A surface rich in proline and other nonpolar side chains offers a binder few side-chain hydrogen bonds, so recognition has to draw on shape, exposed backbone and the occasional polar neighbour. That was the problem at this site on the antibiotic biosynthesis monooxygenase from Microbacterium sp. JB110. All structures and binding effects described here were computed, and none was measured.

Target sequence: MLAITTRRPSSLAGCATRRDAAMADHGTAGVLTAVVTMTVKPDREEDYLAFVTGVMETVHREEPDVLLYVMHRHPQLPHTFVWVERYASRAALEAHSGSVHMAAAFQELPQFLTAPPEILELEQSLPA

Starting minibinder, 65 residues: MKDKKEEERARELLKKLVKLDIRKNDVVEVEGYQFWFAPNGNVFVWDKEGNVYRFPLEEIEKALQ

Computed backbone of the complex, before any changes:
């Protein structure tokens, strides 16, 4: 049996992450976009919309480093919604997904969906 | 309505996925079941009828001891 000694360099990892952000010297490096597609059960759409409205309001109120957090109805696919989310940094994304209010939201969200959310993460690489 | 038989099959599949793929994260669909490893530590599984089951990942990992 292998004896495993783990070190937790969370403060060092935090420093390295902070150094990476501090070394971003060309515009919007570090900004992340998530495009999340959710397909909703037809008979649960009204409840879904009410639920996610509350989630969106909480994110807007509580998370200043979430730069954009908005939902759109898909123009062709029925009962399909597309979220466009922008985060100031990887740390902002991680704080969002690890927050107490998002943990609660993740718990309740699947009941409305026909399938897992489809998530596309994008890193902005050129200035606007 | 949830089906206990479908829930048990989903759990068995999830155990296999975790055991085989403890070093891989890419399996999303098996036998018509769709798996989501959510950031809150739960795995949610959709069956072919759209029913959803929830399994705390830590409970699955303990069952594989």
């Amino acid at each position: 049996m292998l004896a495993i000694t783990t070190r937790r360099p969370s403060s060092l990892a935090g420093c390295a992450t902070r150094r990476d952000a501090a070394m971003a010297d060309h515009g919007t490096a570090g900004v992340l976009t998530a495009v999340v597609t959710m397909t909703v059960k037809p008979d649960r759409e009204e409840d879904y919309l009410a639920f996610v409205t509350g989630v969106m309001e909480t994110v807007h109120r509580e998370e200043p480093d979430v730069l954009l957090y908005v939902m759109h109805r898909h123009p062709q696919l029925p009962h399909t919604f597309v979220w466009v989310e922008r985060y100031a940094s990887r740390a902002a994304l991680e704080a969002h997904s690890g927050s107490v209010h998002m943990a609660a939201a993740f718990q309740e969200l699947p009941q409305f969906l026909t399938a897992p959310p489809e998530i596309l993460e994008l890193e902005q690489s050129l200035p606007a | 309505m949830k089906d206990k038989k479908e829930e048990e099959r989903a759990r068995e599949l999830l155990k296999k996925l975790v055991k085989l793929d403890i070093r891989k994260n890419d399996v999303v669909e098996v036998e018509g079941y769709q798996f989501w490893f959510a950031p809150n530590g739960n795995v949610f599984v959709w069956d072919k009828e759209g029913n959803v089951y929830r399994f705390p990942l830590e409970e699955i990992e303990k069952a594989l001891q």

Each candidate was made from the best design so far, the incumbent, and compared with it. Mutations always refer to the binder, and target residues are identified as such.

## Candidate 1: W36M, N40W, W46Q, R54S

Trp36 in strand 2 lay against target Phe106, Pro110, Pro116 and Pro117, while Trp46 in strand 3 covered target Pro110 and Leu113 through Pro116. Loop residue Asn40 hydrogen-bonded to the backbone of target Ala103, and Arg54 in strand 4 grazed target Gln107.

Predicted affinity fell sharply. The binder shifted, with Trp40 against target Val36, Phe106 and Ile119, Gln46 bonded to the backbone of target Thr114, and Met36 hardly engaged. Losing both original indole rings probably mattered, though no mutation was isolated.

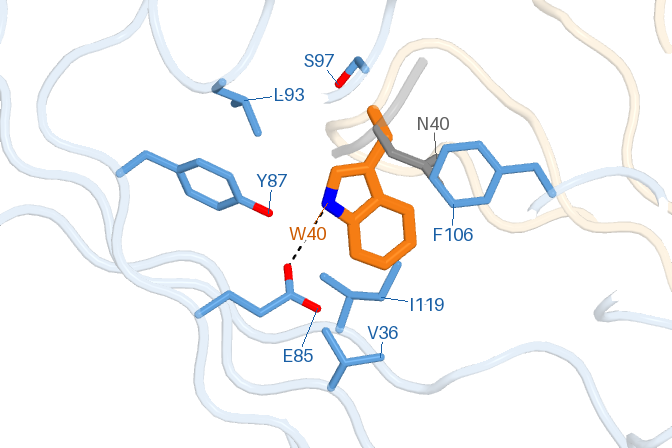
N40W near target Val36, Phe106 and Ile119, with the old side chain gray, the new one orange and target residues blue. The close-ups each come from a single predicted structure, whose polar contacts are dashed; only those that persist from model to model count as bonds in the text.

## Candidate 2: F35W, P39A, V52K

Phe35 in strand 2 only brushed target Pro116. Loop residue Pro39 rested on target Phe106, and Val52 in strand 4 on target Pro110.

This candidate was far inferior by the score and could not be placed reliably. A looser loop or a charge beside proline might have been responsible, but there were no contacts to check.

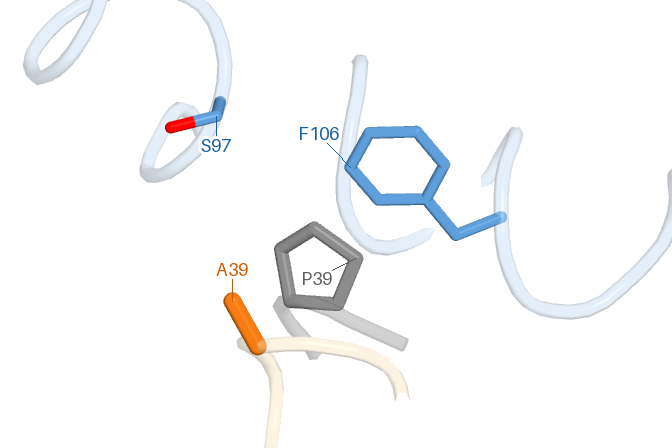
P39A overlaid on the incumbent's pose, with target Ser97 and Phe106.

## Candidate 3: Q34H, P39A

Gln34 in strand 2 touched target Pro116, and Pro39 met the ring of target Phe106.

The pair was predicted to bind more weakly. His34 kept the proline contact, but Ala39 merely skimmed target Ser97. Trp36 lost target Phe106 and Pro110, and Asn40 lost its hydrogen bond, suggesting that the rigid Pro39 had helped position its neighbours.

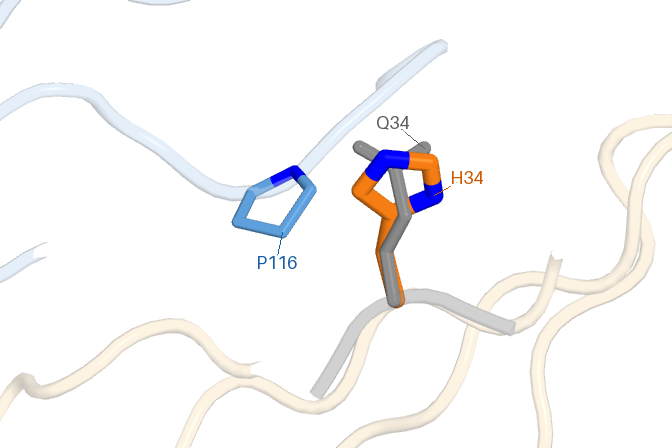
Q34H beside target Pro116.

## Candidate 4: W36L, F44M, R54H

Trp36 spanned target Phe106 and the nearby prolines, Phe44 in strand 3 contacted target Phe106, Gln107 and Pro110, and Arg54 was peripheral.

Predicted affinity decreased greatly, and no dependable pose emerged. Aromatic faces stack well against proline rings, and leucine and methionine probably could not replace that flat surface.

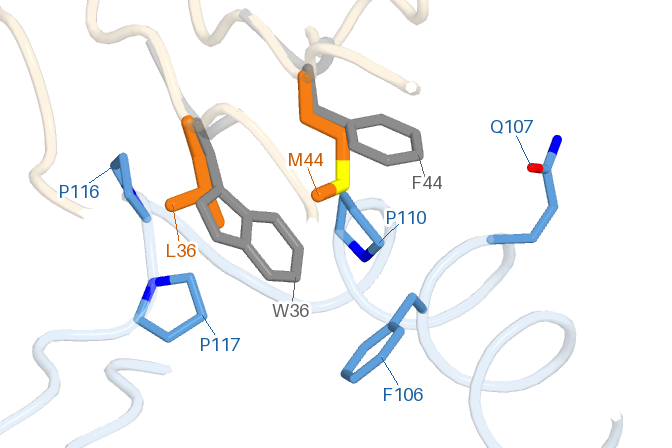
W36L and F44M overlaid on the incumbent's pose, with target Phe106, Pro110 and Pro116.

## Candidate 5: Q34L, W46V

Both original residues touched target Pro116. Trp46 also covered the adjoining loop and hydrogen-bonded to the backbone of target Leu113.

Binding was predicted to be much weaker, with the binder's placement uncertain. Valine has neither the reach of an indole nor its NH donor, which made W46V the likelier cause.

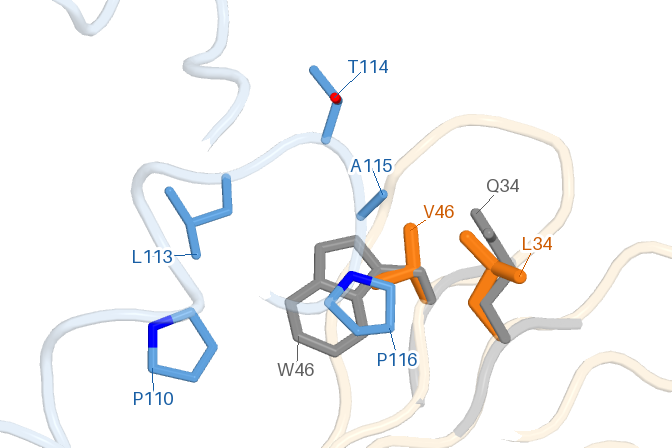
W46V and Q34L on the incumbent's pose, along target Leu113 to Pro116.

## Candidate 6: Q34I, F44Y

Gln34 sat on target Pro116, and Phe44 among target Phe106, Gln107 and Pro110.

Predicted affinity fell. Ile34 still reached target Pro116, but Tyr44 retained only target Pro110 and made no hydrogen bond. Trp36, Pro39 and Asn40 each lost an interaction too, so the combination seemed to seat the whole patch less well.

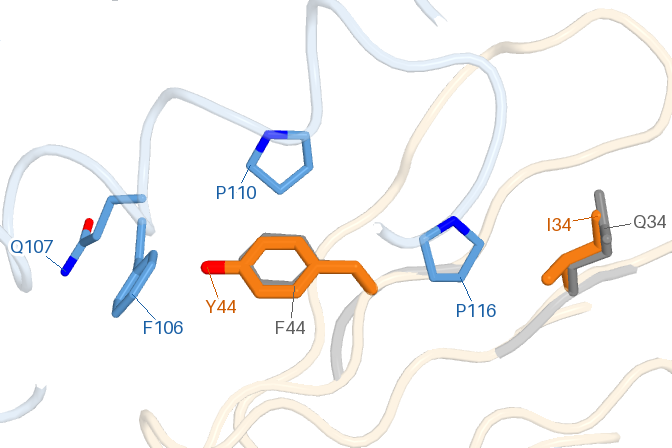
F44Y and Q34I with target Phe106, Gln107, Pro110 and Pro116.

## Candidate 7: P39S, W46V

Pro39 leaned on target Phe106, while Trp46 lay along the target loop from Leu113 to Pro116.

By the score, the result was far inferior, and it had no trustworthy pose. A second large loss involving W46V pointed toward the tryptophan, although serine may also have loosened the binder's loop.

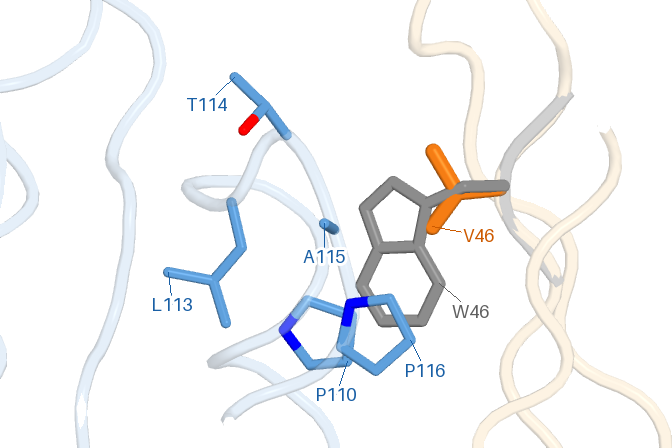
W46V on the incumbent's pose, near target Pro110 and Leu113 to Pro116.

## Candidate 8: F35L, N40S, F44Y, V52R

Phe35 was marginal to the interface, Asn40 contacted target Ala103 and Phe106, and Phe44 and Val52 shared target Pro110.

Predicted affinity decreased steeply, leaving no reliable complex to inspect. As in candidate 2, a long cation had replaced Val52, plausibly a poor partner for proline, but the accompanying mutations prevented a firm assignment.

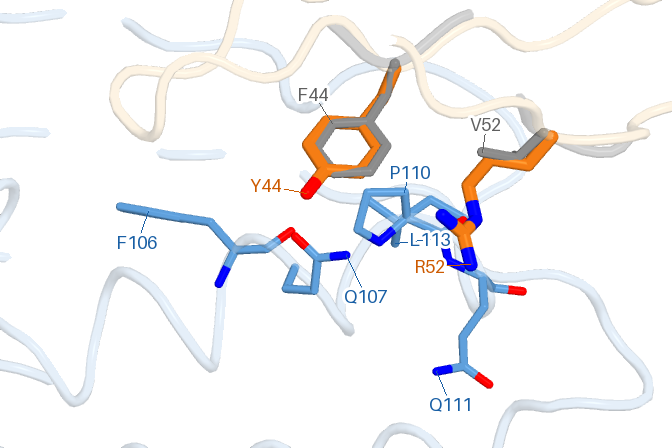
F44Y and V52R on the incumbent's pose, with target Phe106, Pro110 and Gln111.

## Candidate 9: F35G, N42S, G50L

Phe35 grazed target Pro116, and Asn42 in strand 3 hydrogen-bonded to target Gln107. The backbone of Gly50 in strand 4 bonded to target Lys41.

The candidate was predicted to bind more weakly. Yet both bonds survived, Leu50 added packing against target Thr114, and Asn40 gained a bond to target Gln107. The contacts did not explain the loss; perhaps glycine destabilized strand 2.

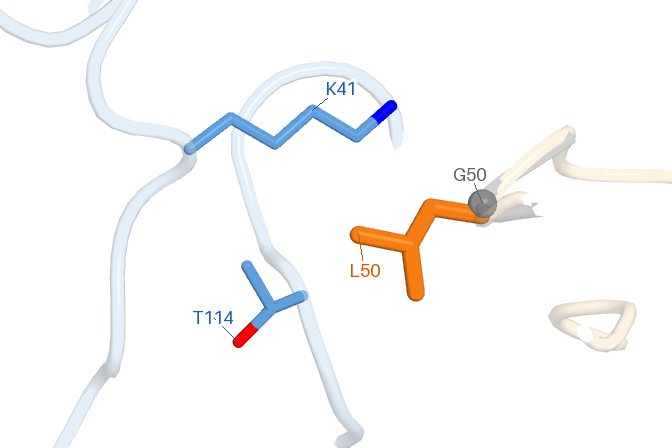
G50L beside target Lys41 and Thr114.

## Candidate 10: N25D, Q34E, P56E

Gln34 touched target Pro116. Neither Asn25 in strand 1 nor Pro56 in strand 4 had a consistent target partner.

Predicted affinity fell, even though Asp25 formed a salt bridge with target Arg8 and Glu34 formed one with target Arg7. The cost of desolvating the acids, or an effect of losing Pro56 on the fold, may have outweighed those pairings.

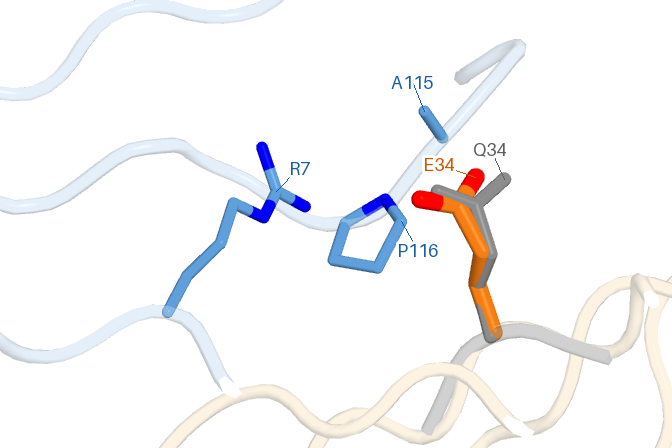
Q34E with target Arg7, Ala115 and Pro116.

## Candidate 11: Q34I, W46L, G50E, R54N

Gln34 and Trp46 shared target Pro116, Gly50 bonded to target Lys41, and Arg54 lay just within reach of target Gln107.

This set was far inferior by the score, with no convincing placement. Leucine is hydrophobic but lacks tryptophan's flat face and donor, a possible explanation consistent with the earlier replacements of Trp46.

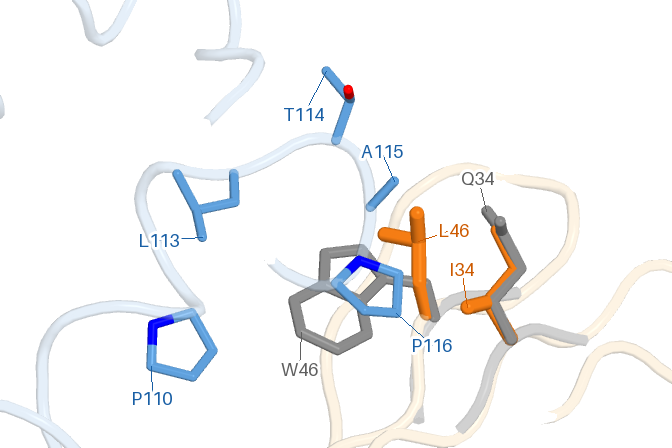
W46L and Q34I on the incumbent's pose, facing target Pro110 and Leu113 to Pro116.

## Candidate 12: W36M, P39W, W46I

The two tryptophans jointly covered target Pro110 and Pro116, and Pro39 touched target Phe106.

Much weaker binding was predicted, and the pose was unresolved. As in candidate 1, a new tryptophan in the loop apparently could not compensate for those removed from the strands.

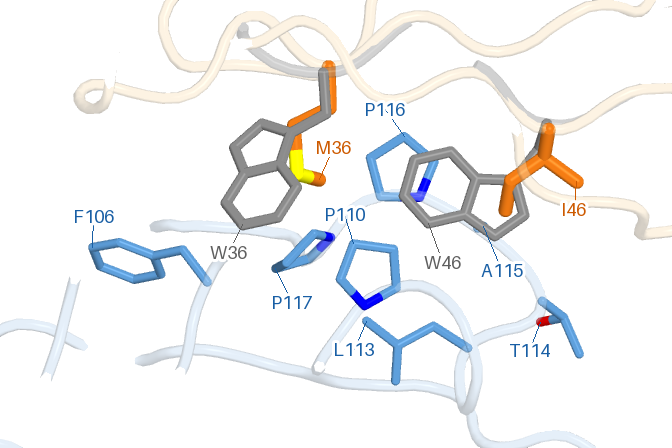
W46I and W36M on the incumbent's pose, with target Phe106, Pro110 and Pro116.

## Candidate 13: E6K, G50A

Glu6 in helix 1 had no lasting target contact, while Gly50 engaged target Lys41 through its backbone.

Predicted affinity rose, and this candidate replaced the starting design as the incumbent. Ala50 kept the hydrogen bond and added packing against target Thr114, while Lys6 remained unengaged. The methyl group may have filled a small gap, although an effect of E6K could not be excluded.

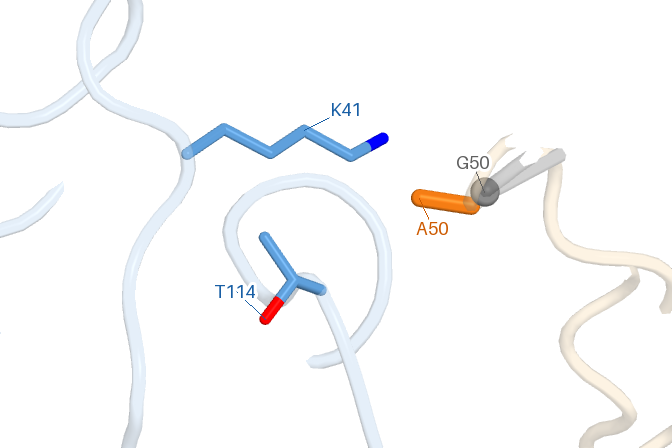
G50A next to target Lys41 and Thr114.

## Candidate 14: K16E, F44Y, E49D, E61K

In the new incumbent, Phe44 touched target Gln107 and Pro110. Lys16 in helix 1, Glu49 in a loop and Glu61 in helix 2 had no stable target partners.

The candidate was predicted to bind more tightly, and all four mutations were carried forward. Tyr44 lay against target Phe106 and Pro110 and hydrogen-bonded to the target's Gln107 and Phe106 backbone. Asn25 also gained target Pro9 and Ile119. A satisfied hydroxyl plausibly helped, but F44Y had also appeared in the inferior candidates 6 and 8, so any benefit seemed to depend on the surrounding sequence.

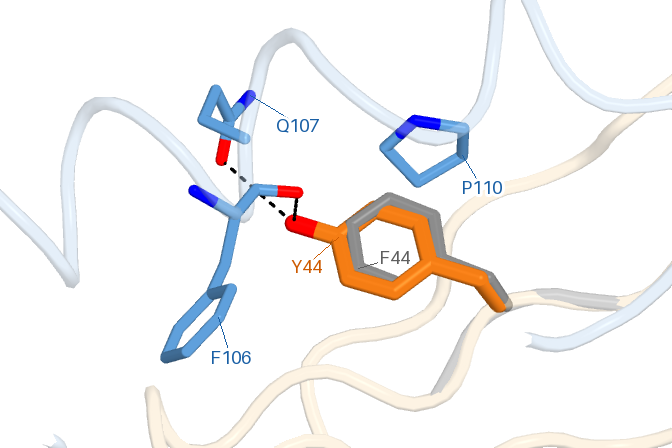
F44Y among target Phe106, Gln107 and Pro110.

## Candidate 15: I22T, K24V, Q34E

Loop residues Ile22 and Lys24 made no persistent target contact, and Gln34 still rested on target Pro116.

Predicted affinity increased, making this the incumbent. Glu34 preserved the packing and added a salt bridge to target Arg7. Thr22 and Val24 stayed off the target, while Asp26 moved its packing from target Arg8 to Thr6. The charge pair was a plausible contributor, though candidate 10 showed that it did not guarantee a gain.

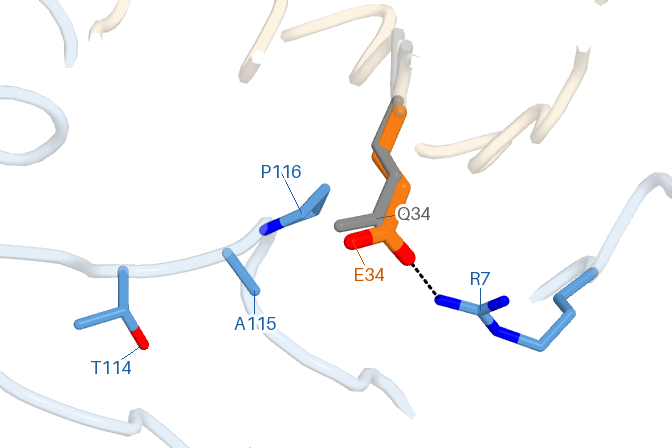
Q34E near target Arg7 and Pro116.

## Candidate 16: E29F, E31F

Glu29 in strand 1 paired backbone to backbone with target Thr5. Loop residue Glu31 brushed target Leu2 and Ala3.

Predicted affinity fell a long way. Phe29 kept the pairing and lay against target Thr5, but Phe31 found little to cover. Leu13 and Leu17 lost target Leu2 and Ile4, and Asp21 lost its backbone bond to target Arg8. The bulky rings probably disturbed the fit along the target's N-terminal segment.

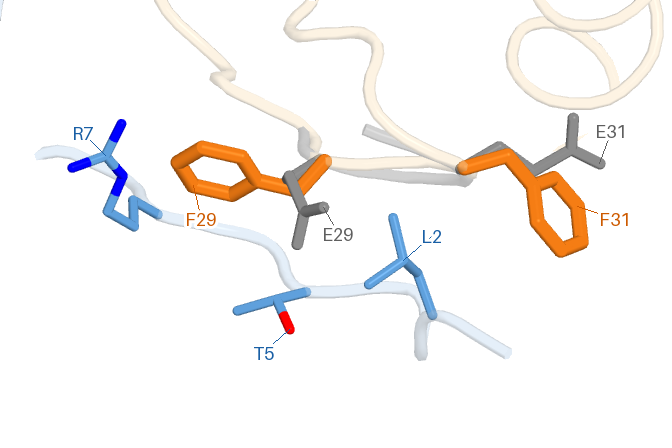
E29F and E31F with target Leu2, Thr5 and Arg7.

## Candidate 17: L13S, L17V, V27I, A50K

Leu13 and Leu17 in helix 1 contacted target Leu2 and Ile4, respectively. Val27 in strand 1 paired with the backbone of target Arg7 and touched both that residue and target Pro116. Ala50 met target Lys41 and Thr114.

The result was inferior by the score. Ser13 and Val17 lost their partners, presumably because they were too short. Ile27 kept the backbone pairing and proline contact, and Lys50 kept alanine's contacts. Tyr44 also lost its packing on target Phe106 and its bond to target Gln107, so the cost may have been spread across the interface.

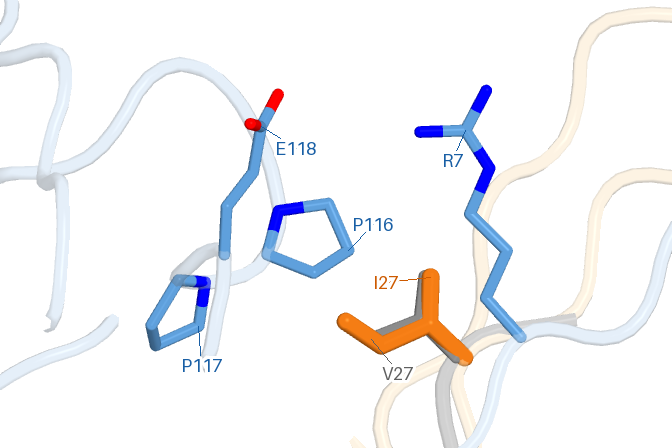
V27I near target Arg7, Pro116 and Pro117.

## Candidate 18: N25Y, E31K, W36Y, A50G

Asn25 touched target Pro9 and Ile119, and Glu31 skimmed the target's N-terminus. Trp36 bridged target Phe106 and the prolines, while Ala50 engaged target Lys41 and Thr114.

This candidate was predicted to bind far more weakly. Tyr36 held target Pro116 and Pro117 but missed Phe106 and Pro110, and the other new residues made only glancing contact. A single ring was probably too small to span the patch, though the other losses could also have contributed.

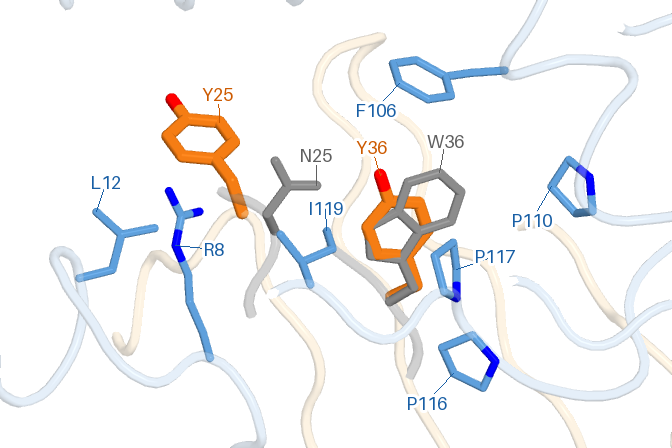
W36Y and N25Y with target Arg8, Phe106, Pro110, Pro116 and Ile119.

## The final design

The overall best was candidate 15, far superior to the start by the score and with a confidently predicted interface. It carried E6K, K16E, I22T, K24V, Q34E, F44Y, E49D, G50A and E61K.

Final sequence: MKDKKKEERARELLKELVKLDTRVNDVVEVEGYEFWFAPNGNVYVWDKDANVYRFPLEEIKKALQ

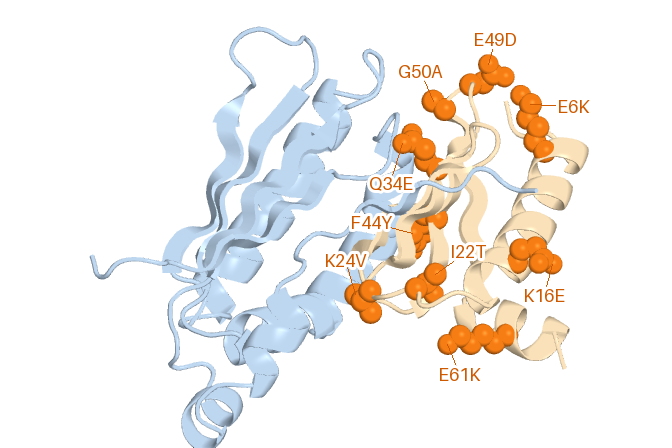
The whole final complex, with the target pale blue, the binder pale orange and side chains that differ from the start as orange spheres.

The predictions favored a broad aromatic face, with Trp36 and Trp46 over the target's prolines and Tyr44 where it could hydrogen-bond to target Phe106 and Gln107. Around that face, they favored rigid Pro39, polar Asn40 and Asn42, small Ala50 and nonpolar Val52. Along the target's N-terminal segment, the preferred arrangement combined backbone pairing through Val27 and Glu29, packing from Leu13 and Leu17, and the acids Glu34 and Asp26 opposite target Arg7 and Arg8.

Because mutations always came in groups, these preferences remained inferences. The predictions most consistently disfavored sets that replaced either tryptophan. They also went against sets that replaced Phe35 or Pro39, put a cation at position 52, shortened the helix leucines or placed aromatic rings at positions 29 and 31.